Ranking nanobody variants against a bacterial glutathione peroxidase

Target, a bacterial glutathione peroxidase: MNEASKTMSDQFPDRLSVNPSSPYYNEEILARDVGIRFKGVEKTNVEEYCISEGWVRVTAGNAKDRFGNPLTIKVHGPVEPYFRDKAAS

Starting nanobody, numbered sequentially along its chain: EVQLVESGGRLVRTGGSLRLSCAASGDISSLGYIGWFRQAPGKEREVVAQIDGSDGSIWHADFVKGRFTISRDNAKNTVYLQMNSLKPEDTAVYYCAADDDESSDEFQFHWGQGTQVTVSS

Here is the predicted structure of the unmutated complex.
């Protein structure tokens, strides 16, 4: 057995998005119960994160972009993704 | 619900300075995050600087580091953005925004109406 076959299932990418149109969308990871801690507090309405740059992308309240979609913004701070299914065990 | 009102935006020359103010209707120490954001024509709204409402820690975006300083005055319920060494690229509508409750499991941002900053060459 080599550990390379399990790396993606047990580790988080540096950047991950729930938006299917994003190049950072990853259905296999998102199918697991993914949680995000931002500055030590779990946040459930995160659209995208980046660990190395230290931000999360979230909906900006009721604001809309020019296409009528919810406007999103980056909020900077420490990001820690985790799998909730491992925490529940 | 907290209401935020920005003021201080105007036309300034390149190299000039300007201070923006954001007056809050509620106690700013009870908010999760308070920040300044900006949006230039045709660009996405971007964070400029932020303060953690509970512990006061500060972050500035790299593109303004050394030039802009966020601060707060809890007694006046006001957050400031001191803007020095202004460049034409800083031209934008500047918004004050706050996250409602740091302990909440959801971000709930509230926005002011914005204040226009124009930097002429």
């Amino acid at each position: 057995m080599n550990e390379a076959s399990k790396t993606m299932s047990d580790q988080f990418p540096d950047r991950l998005s729930v938006n299917p149109s994003s190049p950072y969308y990853n259905e296999e990871i998102l199918a697991r119960d993914v949680g995000i801690r931002f500055k030590g507090v779990e946040k459930t309405n995160v659209e995208e994160y980046c660990i190395s740059e230290g931000w999360v992308r979230v909906t900006a309240g009721n604001a809309k972009d020019r296409f009528g979609n919810p406007l999103t913004i980056k909020v900077h701070g420490p990001v820690e993704p985790y799998f909730r299914d491992k925490a529940a065990s | 619900e907290v209401q935020l009102v920005e003021s201080g935006g105007r036309l300034v020359r390149t190299g000039g300075s300007l201070r923006l103010s954001c007056a809050a209707s509620g106690d700013i120490s009870s908010l999760g995050y308070i920040g300044w954001f900006r949006q230039a024509p045709g660009k996405e709204r971007e964070v400029v600087a932020q303060i953690d409402g509970s512990d006061g820690s500060i972050w500035h975006a790299d593109f303004v580091k050394g030039r802009f300083t966020i601060s707060r005055d809890n007694a006046k319920n006001t957050v400031y953005l001191q803007m020095n060494s202004l460049k034409p690229e800083d031209t934008a509508v500047y918004y004050c925004a706050a996250d409602d409750d740091e302990s909440s499991d959801e971000f709930q941002f509230h926005w002011g109406q914005g204040t226009q900053v124009t930097v002429s060459s």

Every structure and outcome here comes from computational prediction rather than measurement.

Trial 1. What is the predicted effect of Ser104Gln/Phe107Val on binding? Result: Decline. In the parent, meaning the best design so far, both residues sit in the CDR3 loop. Ser104 makes a backbone hydrogen bond to target Lys43, and Phe107 nestles among target Phe38, Lys43, Asn45, Val56 and Val58. Valine may be too small to replace that ring, but the variant cannot be placed reliably on the target, and either edit could be responsible.

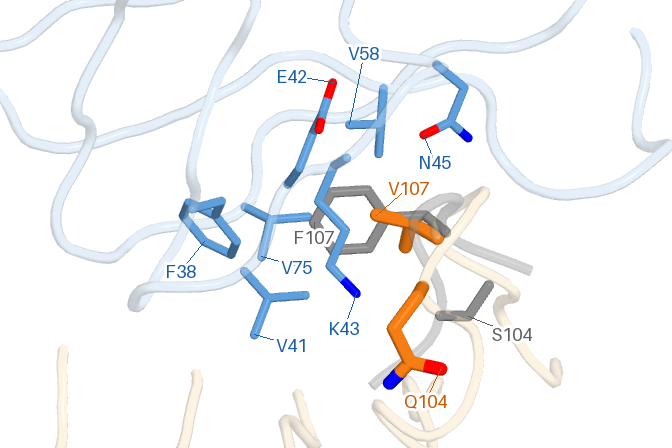
Ser104Gln/Phe107Val, with old side chains in gray, new ones in orange and target residues, including Phe38, Lys43 and Val58, in blue. Each close-up shows one of several predicted models, with close polar atoms joined by dashes; the discussion ignores those that don't recur across predictions.

Trial 2. Should we expect Tyr33Gln/Gln50Tyr to boost binding? Result: No, expect a decline. The parent's Tyr33, in CDR1, rests against target Phe38 and Lys39, while its Gln50, in CDR2, touches target His76 and hydrogen-bonds to that residue's backbone. Tyrosine may be too bulky to reproduce this bond, although the variant's position is too uncertain to show its contacts.

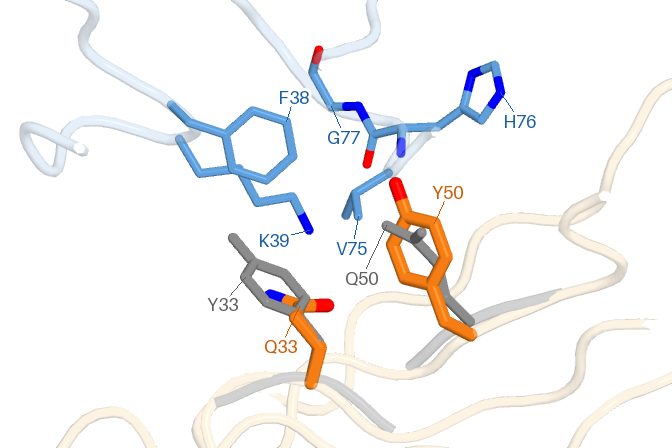
Tyr33Gln/Gln50Tyr laid onto the parent's pose, near target Phe38, Lys39 and His76.

Trial 3. Does Glu102Pro/Glu106Val make the binder–target association less stable? Result: No, the predicted association becomes far more stable, and this variant becomes the parent. Both CDR3 positions keep their contacts: a backbone hydrogen bond from 102 to target Lys43, and packing of 106 against target Asn45. Elsewhere, target Lys39 gains a salt bridge from binder Asp55 and a hydrogen bond from binder Ser57. Proline may stiffen the loop, and shedding two negative charges may ease repulsion within this acidic stretch, but the edits cannot be credited separately.

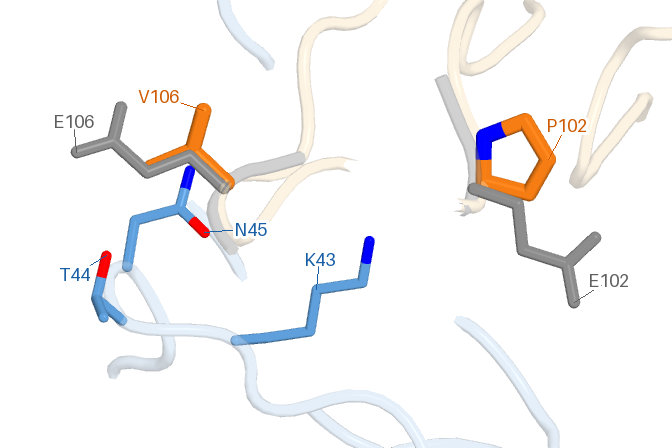
Glu102Pro/Glu106Val beside target Lys43, Thr44 and Asn45.

Trial 4. Which word describes the modelled binding consequence of Ile34Val/Gln108Asn? Result: Improvement. Both edits are carried forward. Each shortens a side chain by one carbon while preserving its character, at 34 in CDR1 and 108 in CDR3. Neither position touches the target consistently, before or after, and binder Phe107 stops packing against target Asn45. The contacts do not explain the gain.

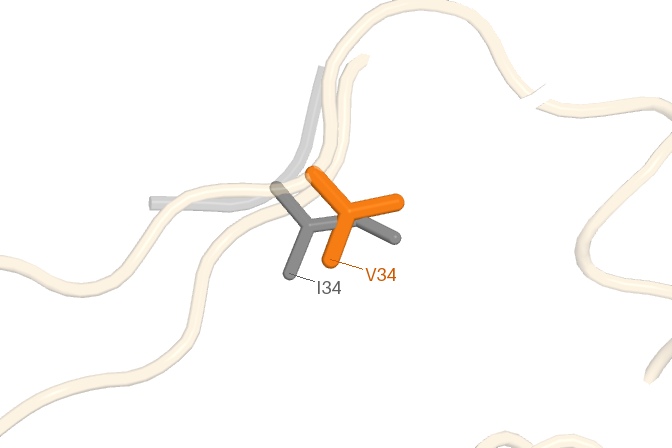
Ile34Val, with no target residue near enough to be drawn.

Trial 5. Is Trp59Val likely to strengthen binding? Result: No, expect it to weaken. This CDR2 position lies against target His76 with either side chain, and the binder's framework Trp111 even gains a hydrogen bond to the backbone of target Ala60. A reasonable inference is that a broad aromatic ring covers the histidine better than a small branched group can.

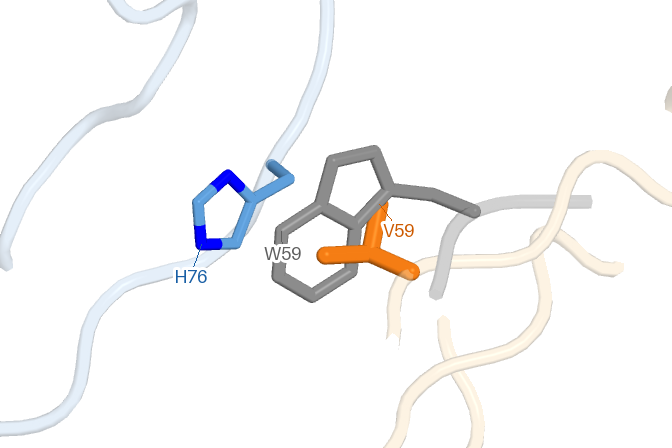
Trp59Val next to target His76.

Trial 6. Does Asp105Pro/Phe107Met destabilize the association? Result: Yes, it is predicted to be less stable. Pro105 preserves the backbone hydrogen bonds with target Thr44 but loses aspartate's packing there. Met107 still reaches target Phe38, Lys43 and Val58, while trading Val56 for Val75, and binder Tyr33 loses contact with target Phe38. A flexible methionine may fill this largely hydrophobic patch less well than a ring, though the proline could also carry the cost.

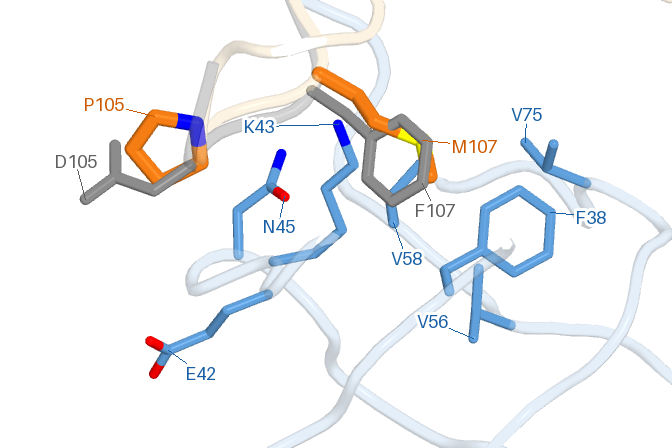
Asp105Pro/Phe107Met among target Phe38, Lys43, Val56, Val58 and Val75.

Trial 7. In brief, what does Asp99Gln do to predicted binding? Result: A large decline. Both side chains at this CDR3 position only graze target Lys43. Other changes look harmless: binder Phe107 regains packing with target Asn45, and binder Glu44 no longer sits near the like-charged target Asp65. The contacts leave the loss unexplained, though aspartate's charge may attract the lysine or help shape the loop.

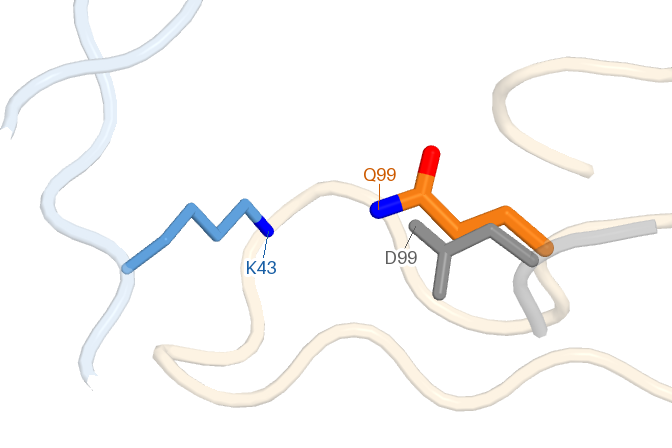
Asp99Gln near target Lys43.

Trial 8. Should we expect tighter binding from Asp101Ser/Phe107Gly? Result: No, expect a steep decline. The parent's Asp101, in CDR3, only brushes target Lys43, whereas its Phe107 presses against target Phe38, Lys43, Val56 and Val58. No dependable arrangement emerges for the variant. Glycine removes the whole aromatic side chain and probably loosens the loop, but losing the charge at 101 may matter too.

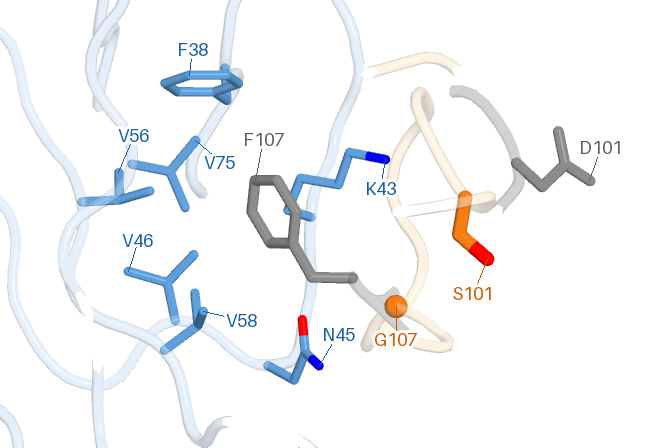
Asp101Ser/Phe107Gly laid onto the parent's pose, with target Phe38, Lys43, Val56 and Val58.

Trial 9. Does Trp59Gln/Pro102Gln make the complex less stable? Result: Yes, the modelled complex is far less stable. Gln59 still touches target His76, as tryptophan does, but Gln102 loses proline's backbone hydrogen bond to target Lys43. Binder Asp55 and Ser57 also let go of target Lys39. Those two links first appear alongside Pro102, which suggests that proline helps position the binder, although trial 5 shows that replacing Trp59 can be costly by itself.

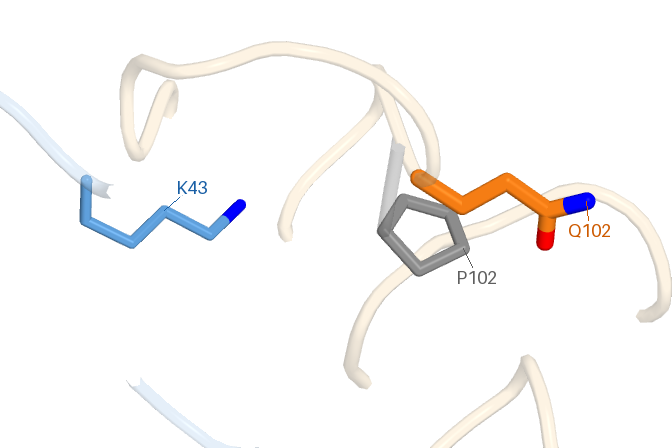
Pro102Gln beside target Lys43.

Trial 10. How would you sum up the computed effect of Ser104Phe on binding? Result: A large decline. The backbone hydrogen bond to target Lys43 survives, and binder Trp111 gains one to the backbone of target Ala60, so the contacts offer no clear cause. The new ring finds no packing partner on the target, and this part of CDR3 may need a small polar residue to hold its shape.

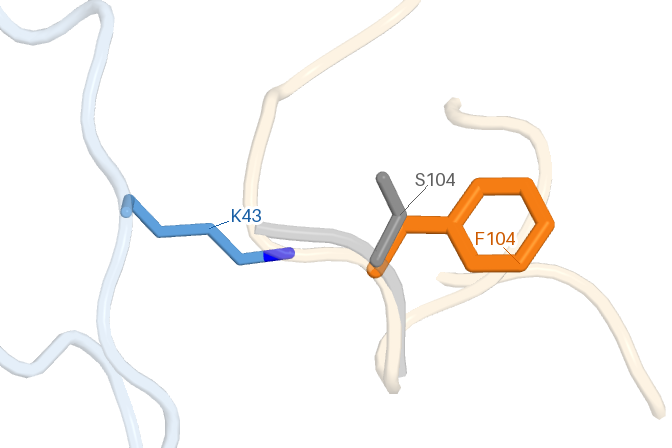
Ser104Phe next to target Lys43.

Trial 11. Can we expect Gln50Thr to improve binding? Result: No, a decline is predicted. Glutamine lies against target His76 and hydrogen-bonds to its backbone, whereas threonine makes no lasting contact with the target. Both are polar, but threonine is probably too short to span the gap. A new contact between binder Phe107 and target Val75 does not make up the difference.

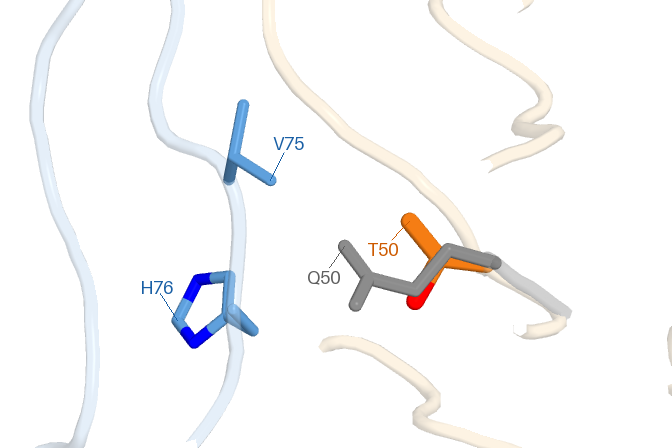
Gln50Thr near target Val75 and His76.

Trial 12. Does Asp55Gly/Asp101Tyr loosen the association? Result: Yes, its predicted stability falls sharply. Glycine at 55, in CDR2, removes the salt bridge to target Lys39, and binder Ser57 loses its hydrogen bond to the same lysine. Tyr101, like the aspartate it replaces, hardly reaches target Lys43. Removing negative charge near two lysines is a plausible cause, though each edit's share is unknown.

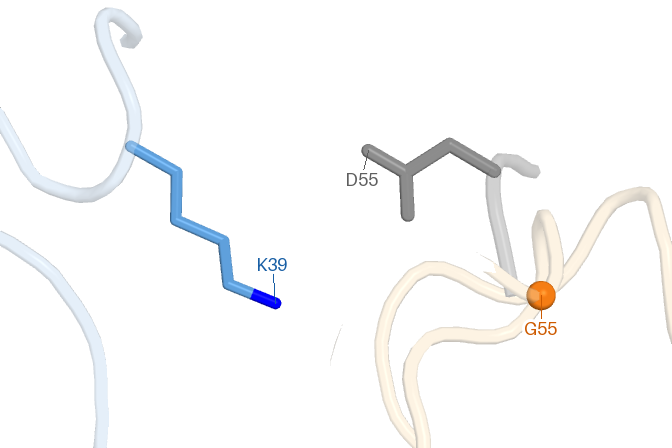
Asp55Gly beside target Lys39.

Trial 13. What verdict captures the predicted binding change for Gln50Glu/Asp105Gly? Result: Decline. Glu50 retains glutamine's contacts with target His76 and adds a hydrogen bond to it. Gly105 keeps the backbone bonds with target Thr44 but gives up the packing there. Binder Phe107, Phe109 and Trp111 gain contacts, while binder Tyr33 loses target Phe38. Glycine's flexibility or the new charge at 50 may outweigh those gains, so extra contacts alone are a poor guide.

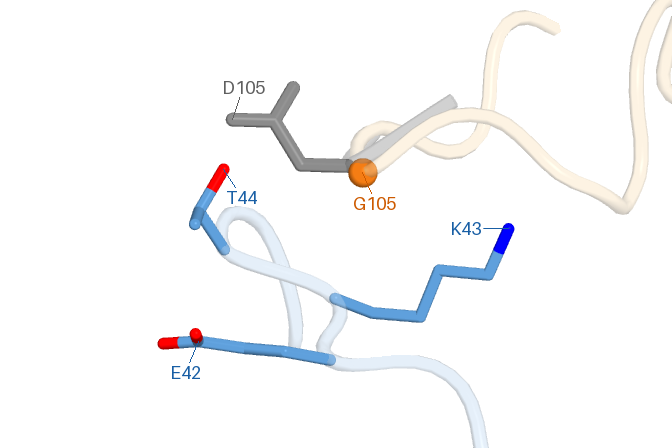
Asp105Gly alongside target Glu42, Lys43 and Thr44.

Trial 14. Should we expect Tyr33Glu to boost binding? Result: Yes, a boost is predicted, and the variant becomes the parent. Glutamate keeps the packing that tyrosine now makes with target Phe38 and Val75, and adds a salt bridge to target Lys39. Binder Asp55 loses its own bridge to that lysine, while binder Gln50 gains contact with target Val75. Glutamate seems to suit this boundary, where its carbons can meet hydrophobic residues and its charged tip can reach the lysine.

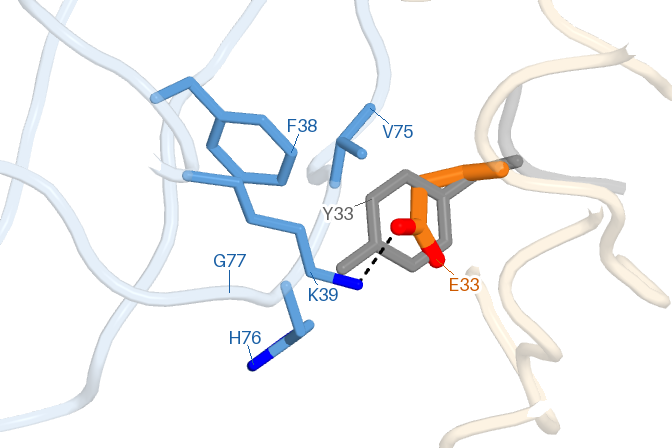
Tyr33Glu among target Phe38, Lys39 and Val75.

Trial 15. Does Gln50Asn/Ser57Trp make the association less stable? Result: Yes, the modelled association is less stable. The shorter Asn50 holds on to target His76 but no longer reaches target Val75. Also in CDR2, Trp57 exchanges serine's hydrogen bond to target Lys39 for packing against target His76 and Gly77. Either lost contact could matter, and the return of the salt bridge from binder Asp55 does not compensate.

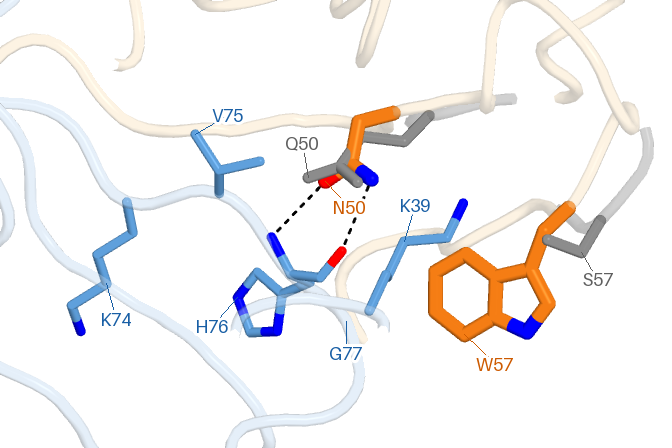
Gln50Asn/Ser57Trp near target Lys39, Val75, His76 and Gly77.

Trial 16. In short, what is the predicted binding consequence of Asp52Tyr/Pro102Ile? Result: A large decline. In CDR2, Tyr52 merely leans on target Lys39 where aspartate forms a salt bridge, and binder Glu33 loses its bridge as well. Ile102 lacks proline's backbone hydrogen bond and only skims target Val41 and Lys43. Binder Asp99 gains a salt bridge to target Lys43, apparently too little to offset the disruption of both loops.

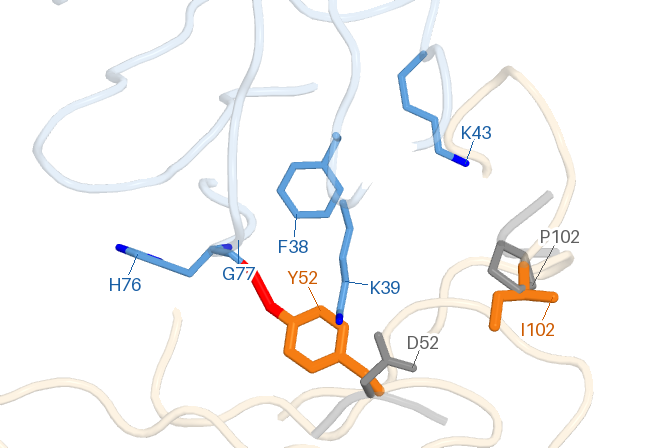
Asp52Tyr/Pro102Ile with target Phe38, Lys39 and Lys43.

Trial 17. Is Glu33Trp/Gln50Thr likely to enhance binding? Result: No, expect a large decline. Trp33 keeps contact with target Val75 but loses target Phe38 and the salt bridge to target Lys39. Thr50 gives up glutamine's hold on target Val75 and His76. Threonine is already unfavorable alone in trial 11, and losing the charge at 33 probably adds to the cost.

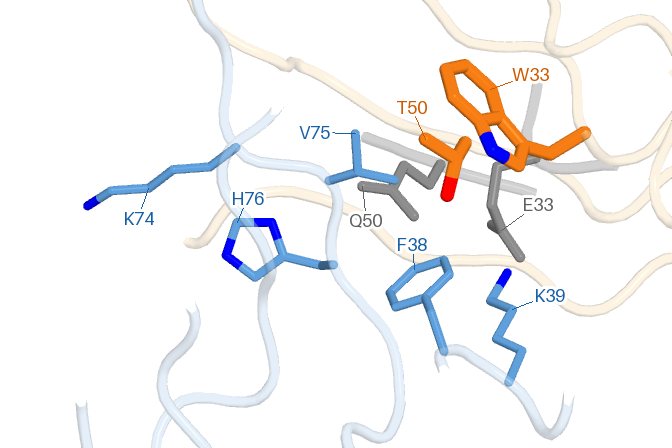
Glu33Trp/Gln50Thr beside target Phe38, Lys39, Val75 and His76.

The best design overall comes from trial 14 and carries Tyr33Glu/Ile34Val/Glu102Pro/Glu106Val/Gln108Asn. Its predicted binding is far better than that of the starting nanobody, and its interface is modelled with confidence.

Its sequence: EVQLVESGGRLVRTGGSLRLSCAASGDISSLGEVGWFRQAPGKEREVVAQIDGSDGSIWHADFVKGRFTISRDNAKNTVYLQMNSLKPEDTAVYYCAADDDPSSDVFNFHWGQGTQVTVSS

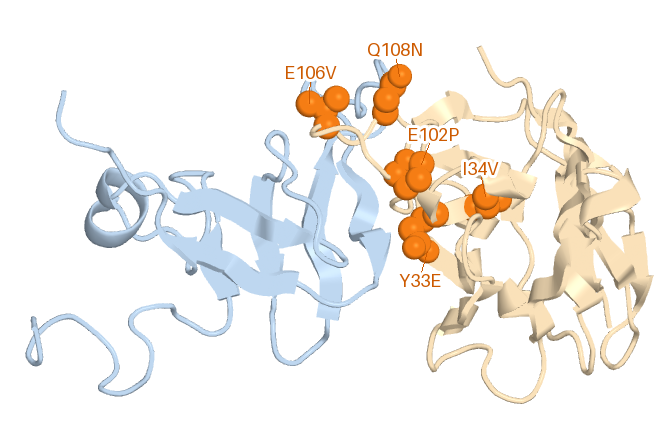
The whole final complex, with the target in pale blue, the binder in pale orange and side chains that differ from the start as orange spheres.

The predictions favor a binder that surrounds target Lys39 with acidic and polar groups, here Glu33, Asp52 and Ser57. Along target Val75 and His76, they favor the reach of binder Gln50 and the broad ring of binder Trp59. The binder's aromatic Phe107 and Phe109 cover the hydrophobic target strands bearing Phe38, Val56, Val58, Ile73 and Val75, and its framework Phe37, Arg45 and Trp111 extend the packing. Of these five, only Phe107 is tested, always alongside another edit.

Against the target loop from Lys43 to Asn45, the favored CDR3 relies largely on backbone hydrogen bonds, with a rigid Pro102, a small Ser104, and Asp105 and Val106 supplying packing. Binder Asp99 is worth keeping despite its slight contact. The predictions argue against removing acids near the two target lysines, shortening binder Gln50, replacing the aromatic rings at binder positions 59 and 107, or adding bulk at binder position 104.